Editing a nanobody against a bacterial DUF3786 domain

A protein surface that mixes oily and charged groups poses a double problem: a binder has to cover the nonpolar side chains without stranding the polar ones away from water. The largely helical site on this bacterial DUF3786 domain-containing protein was such a surface, and the binder was a 116-residue nanobody. Every structure and outcome here was computed, and none was measured.

Target sequence: MAVTAPVFDRIMNDYLSQVARLEDVARISAALGVRYDEKGYRVGFFNRQFTIGDERIVDQTGKAPNHSTSVILCQYLLLCPDPPVVDRSLVTYKDFKDAAPYVGGFKNTVGRPIAGHFEGNMDKLEQQCLALGGRPWETDVSCQLAFQFRALPRVPVFLLFNDADEDFPAQCTLLFQRDAASYLDMECLAMVGATLAARLQGK

Starting nanobody: QVQLVESGGGLVQPRGSLRLSCAASGFTFKRGLMSWYRQAPGKEREMVSTILYDGTITNYSDSVKGRFTISRDNAKNTVYLHMNSLKPEDTAVYYCNAWSFLGNPWGQGTQVTVSS

Numbering runs sequentially along each chain, without an antibody scheme. Every edit was to the nanobody, and each step was made on the running best and compared with it.

The first step combined F27V in CDR1 with F101D in CDR3. Binder F27 grazed target P101, while F101 lay against target F8, H67, S68, V71 and M191. The variant ranked worse, with no reliable binding pose. A carboxylate probably suited that largely nonpolar pocket poorly, though F27V may have contributed.

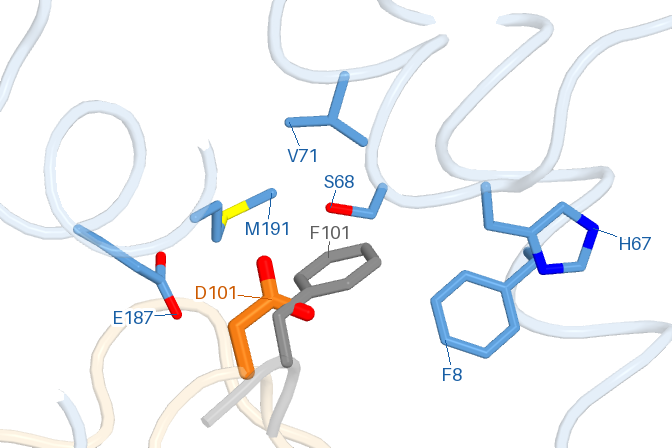
F101D, overlaid on the earlier pose, near target F8, V71 and M191, with the old side chain gray, the new one orange and target residues blue. These views use one predicted model apiece and draw its polar contacts as dashes; the text follows the consensus of the predictions, so the two can differ.

Next came T50I and L52Y in CDR2, where T50 brushed target V3 and L52 rested on target V7 and I11. This pair outperformed the start in silico and became the running best. I50 packed against V3, and Y52 against P6 and V7. The larger side chains plausibly covered more of this oily helix.

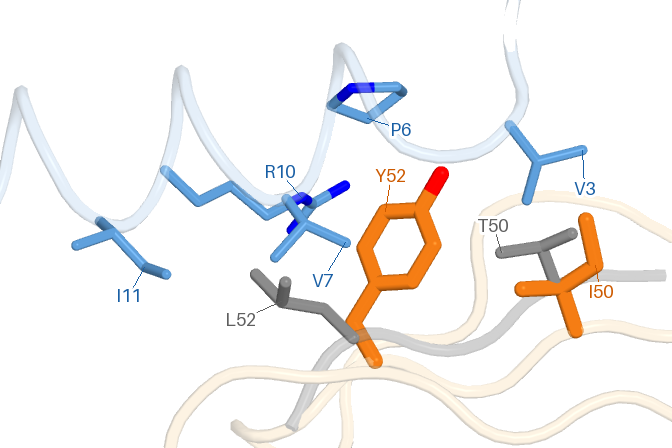
L52Y and T50I beside target V3, P6, V7 and I11.

F29Y, N59Q and G103E changed a position in each CDR, none in steady contact with the target. The design ranked better, and all three edits were kept. Y29 met target Y102 and E187, and E103 met target G105. Q59 hydrogen-bonded to the backbone of target V3 and packed on P6 and V7, while binder Y52 shifted to target I11. Added reach probably helped, though no edit was isolated.

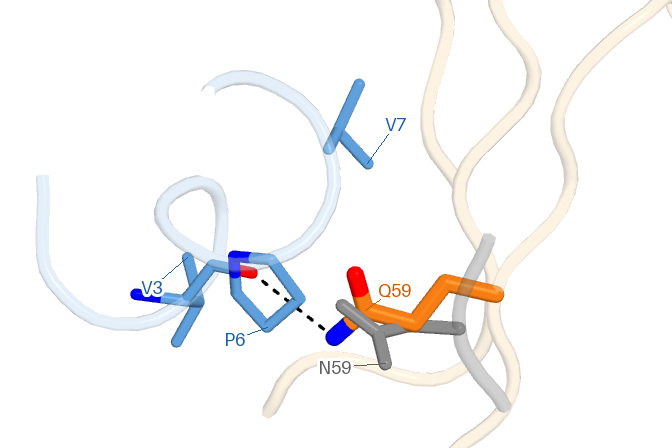
N59Q near target V3, P6 and V7, with the old binder overlaid on the new pose.

K30D and R31I followed in CDR1. K30 only skimmed the target, but R31 formed salt bridges with target D185 and E187 and hydrogen bonds to Y15 and Q75. The result ranked far worse and had no dependable pose. Isoleucine's side chain cannot hydrogen-bond, and the aspartate was probably unwelcome beside target acids.

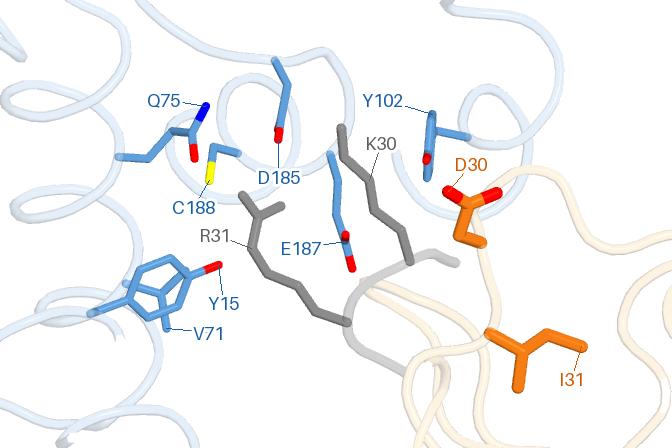
R31I and K30D, overlaid on the earlier pose, near target Y15, D185 and E187.

Another step joined Y29T, Q59I and L102G. Y29 and Q59 held their recently gained contacts, and binder L102, in CDR3, sat on target G105, A190 and M191. It underperformed badly in silico, leaving the pose uncertain. Lost packing in two loops, or the missing glutamine amide, could explain this.

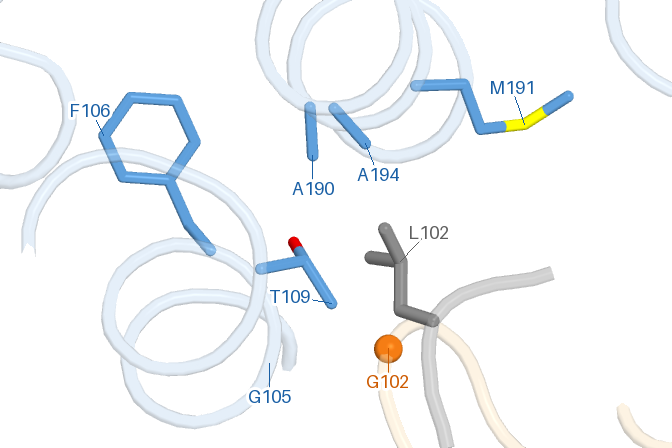
L102G, overlaid on the earlier pose, near target G105, A190 and M191.

F101H and L102I altered the neighboring CDR3 residues that shared target M191. Although both edits looked conservative, the variant ranked far worse and could not be placed with confidence. Histidine is more polar than phenylalanine, and isoleucine branches nearer the backbone than leucine, so either may have spoiled the fit.

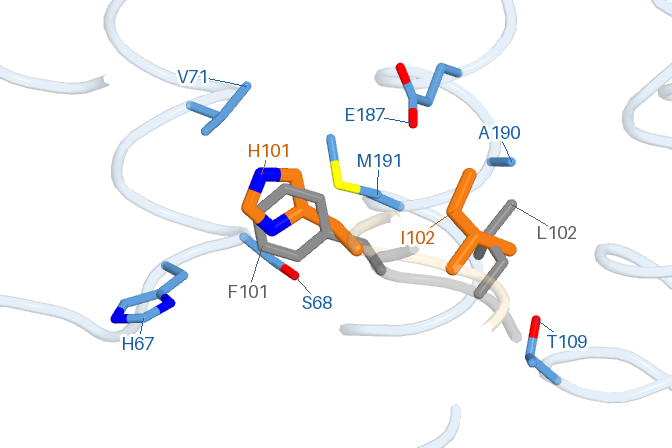
F101H and L102I near target H67, V71, A190 and M191.

K30R, W99F and F101Q changed the lightly engaged lysine and two CDR3 rings that touched target F8. A far worse ranking followed, with no settled pose. Shrinking one ring and removing the other probably left the nonpolar surface poorly covered.

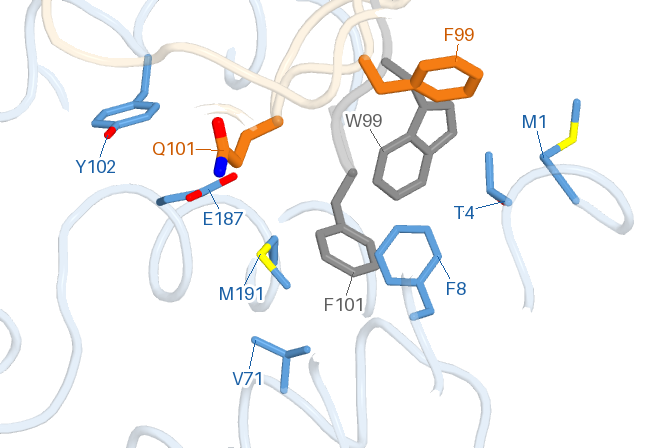
F101Q and W99F, overlaid on the earlier pose, near target F8, V71 and M191.

K30R was then combined with Y29V and L102N, replacing the ring on target Y102 and the leucine on target A190 and M191. The design fell far below the running best, and its pose was unresolved. Asparagine is close to leucine in size but polar, a likely mismatch for alanine and methionine, though the CDR1 edits may share the blame.

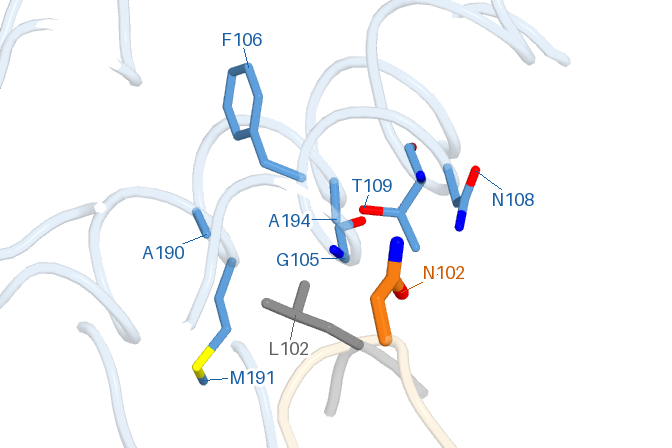
L102N, overlaid on the earlier pose, near target G105, A190 and M191.

Y52S, Q59N and E103G shortened side chains that touched target I11, the V3 to V7 stretch, and G105, respectively. The variant ranked worse. S52 just grazed target V7, N59 brushed V3 without the hydrogen bond, and G103 made no steady contact. The shorter residues seemed to lack the reach.

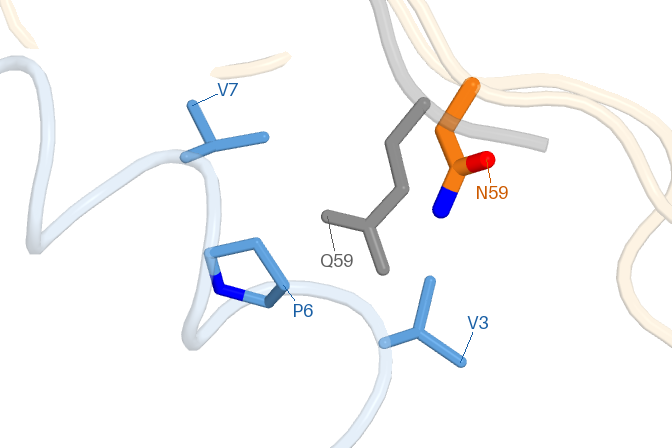
Q59N beside target V3, P6 and V7.

Y29W, K30N and F101D enlarged the ring on target Y102, neutralized the lysine beside it, and put an acid into the pocket by target V71 and M191. In silico this underperformed by a wide margin, yielding no trustworthy pose. As in the first step, the cost of burying aspartate was a likely cause.

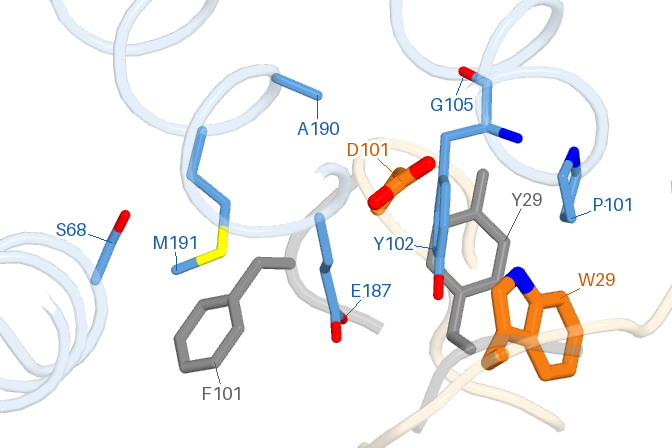
F101D and Y29W, overlaid on the earlier pose, near target Y102, E187 and M191.

Q59M and F101Q replaced the amide that bonded to target V3 and the ring that filled the pocket. The pair ranked far worse, without a credible pose. Each edit plausibly mismatched its surroundings, with methionine facing a polar backbone group and glutamine facing nonpolar side chains.

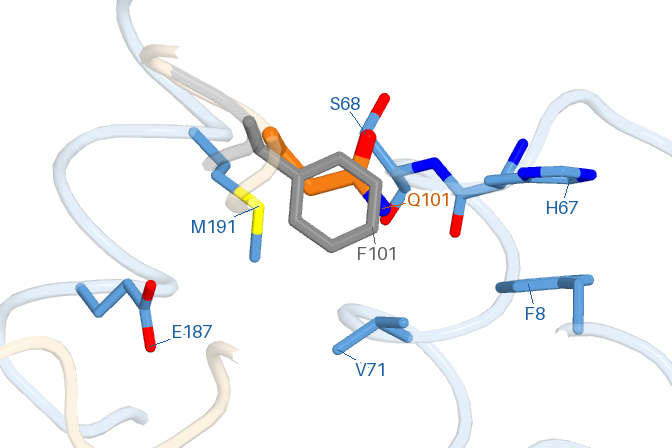
F101Q among target F8, H67, V71 and M191.

With F101S and L102Q, both CDR3 residues on target M191 became polar. The ranking was far worse, and no clear pose emerged. Serine and glutamine presumably offered too little nonpolar surface.

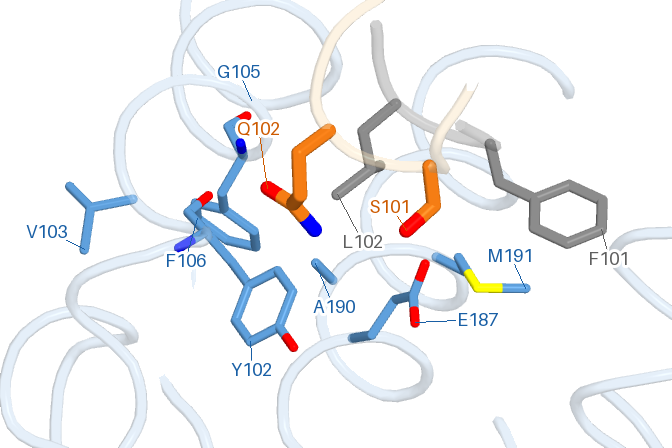
F101S and L102Q, overlaid on the earlier pose, near target G105, A190 and M191.

Y52N and F101Y removed the ring on target I11 and added a hydroxyl to the ring in the pocket. The design ranked better and took over as the running best. Binder Y101 hydrogen-bonded to target H67 while packing on H67, S68 and M191. N52 made no steady contact, but binder I50 gained target V7, and F27 settled on target P101 and Y102. Keeping the ring while serving the pocket's polar edge was a plausible benefit, although Y52N was not tested separately.

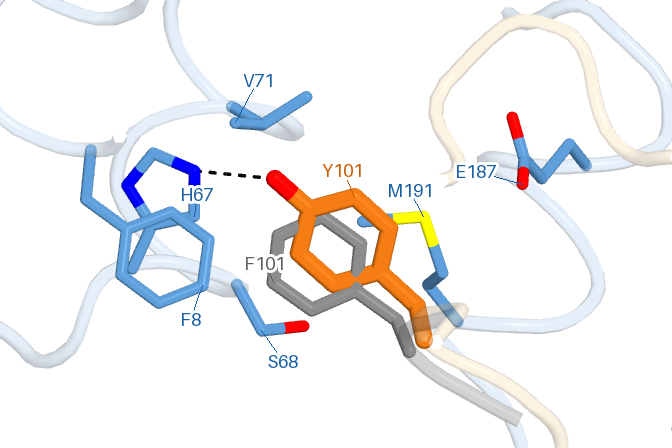
F101Y among target H67, S68, V71 and M191.

I50T, Q59N and Y101P came next. I50 then lay on target T4 and V7, Q59 bonded to the backbone of V3 and V7, and Y101 engaged H67. This combination underperformed in silico. T50 kept only V7, N59 kept its bond to V3 but left P6 and V7, and the new proline touched only target M191. Thinner packing probably outweighed the backbone hydrogen bonds that binder K30 and R31 gained to target E187.

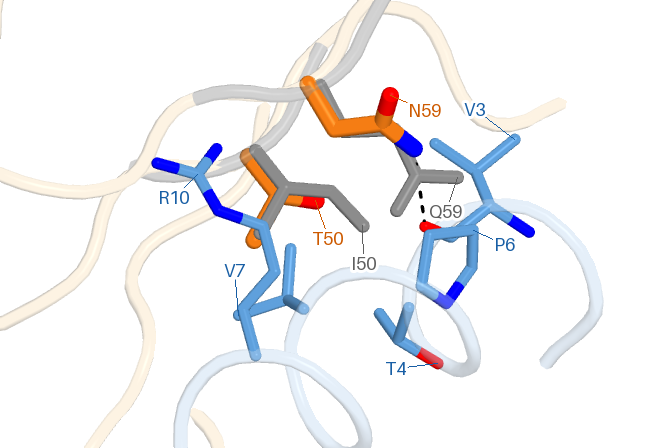
Q59N and I50T beside target V3, T4, P6 and V7.

L33I, I57V and L102Y changed an aliphatic residue in each CDR. L33 touched target V7 and F8, I57 touched V7 and R10, and L102 touched G105 and A190. The variant ranked far worse. I33 lost V7, yet V57 kept its partners, and the new tyrosine added target T109 and a hydrogen bond to the E187 backbone. The contacts did not explain so large a drop.

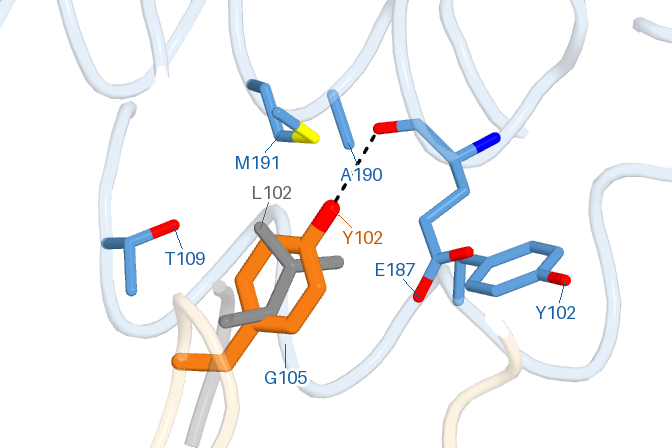
L102Y near target G105, T109, E187 and A190.

F27I, R31P and Y101R replaced the ring on target P101 and Y102, the arginine paired with target D185 and E187, and the pocket tyrosine. Far worse in rank, the design had no convincing pose. Proline can donate no hydrogen bond from either side chain or backbone, and arginine probably brought too much charge into the pocket.

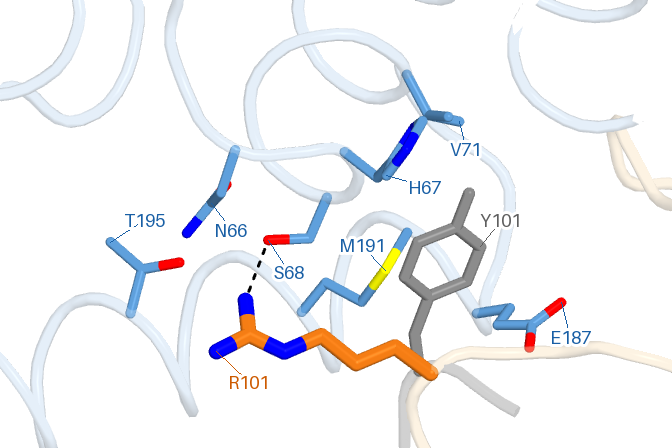
Y101R, overlaid on the earlier pose, near target H67, V71 and M191.

T28Y, R31N and M34L all fell in CDR1. T28 and M34 had no steady target contact, whereas R31 still held its salt bridges. The variant outperformed the running best in silico and replaced it. Y28 packed on target P101 and made a backbone hydrogen bond to target Y102, as binder F27 let go of both. N31 hydrogen-bonded to target Y15 and E187, the backbones of K30 and N31 also bonded to E187, and L34 stayed out of contact. Neutral hydrogen bonds and a newly placed ring apparently made up for the salt bridges.

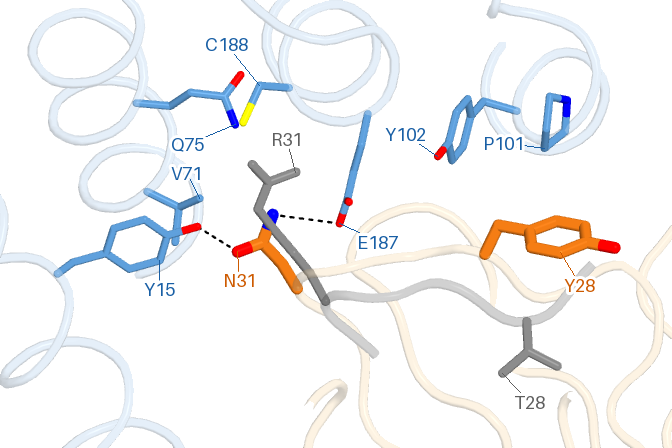
R31N and T28Y near target Y15, P101, Y102 and E187.

N31R and I50Y exchanged the asparagine on target Y15 and E187 and the isoleucine on target T4 and V7 for larger residues. The pair ranked far worse. R31 regained its salt bridges and Y50 touched only V7, but binder Y28 and K30 lost their backbone hydrogen bonds and L33 left target F8. Since arginine had served in earlier designs, the bulk may have disturbed this particular arrangement, with either edit possibly responsible.

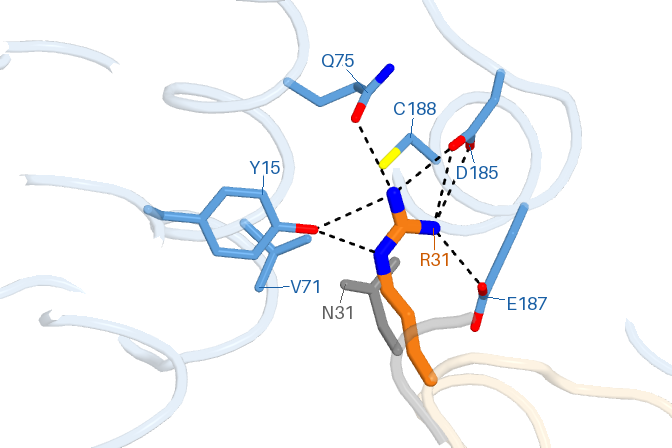
N31R near target Y15, Q75, D185 and E187.

The overall best design carried T28Y, F29Y, R31N, M34L, T50I, L52N, N59Q, F101Y and G103E. It ranked far better than the start, with a confidently predicted interface.

Final nanobody: QVQLVESGGGLVQPRGSLRLSCAASGFYYKNGLLSWYRQAPGKEREMVSIINYDGTITQYSDSVKGRFTISRDNAKNTVYLHMNSLKPEDTAVYYCNAWSYLENPWGQGTQVTVSS

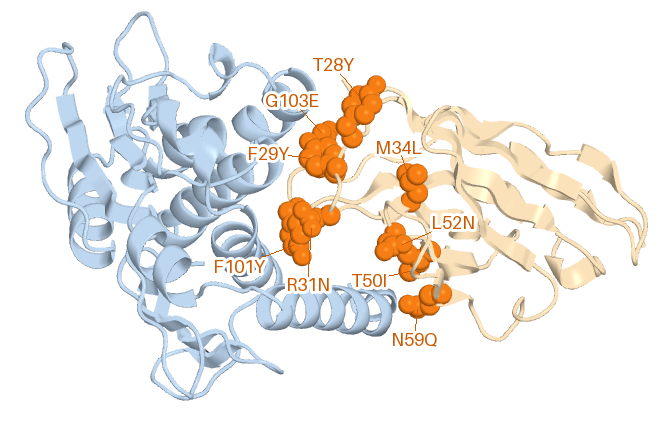
The whole final complex, with the target pale blue, the binder pale orange and side chains that differ from the start as orange spheres.

Since edits always came in groups, preferences at single positions remained inferences. In CDR3, the predictions favored phenylalanine or tyrosine at binder 101, against target H67, S68, V71 and M191, although the tyrosine's hydrogen bond to H67 was absent from the final model. They also favored leucine at binder 102, on target A190 and M191, and retained W99 on target F8. In CDR1, they favored tyrosines at 28 and 29 against target P101 and Y102, and a hydrogen-bonding residue at 31 for target Y15 and E187, with no need for a salt bridge. Along the target's first helix, they favored aliphatic L33, I50 and I57 around target V7, with Q59 reaching the backbone of target V3.

The changes to avoid, by these predictions, were charged or non-aromatic residues or histidine at binder 101, any tested replacement of L102, isoleucine or proline at 31, and a shorter or nonpolar side chain at 59.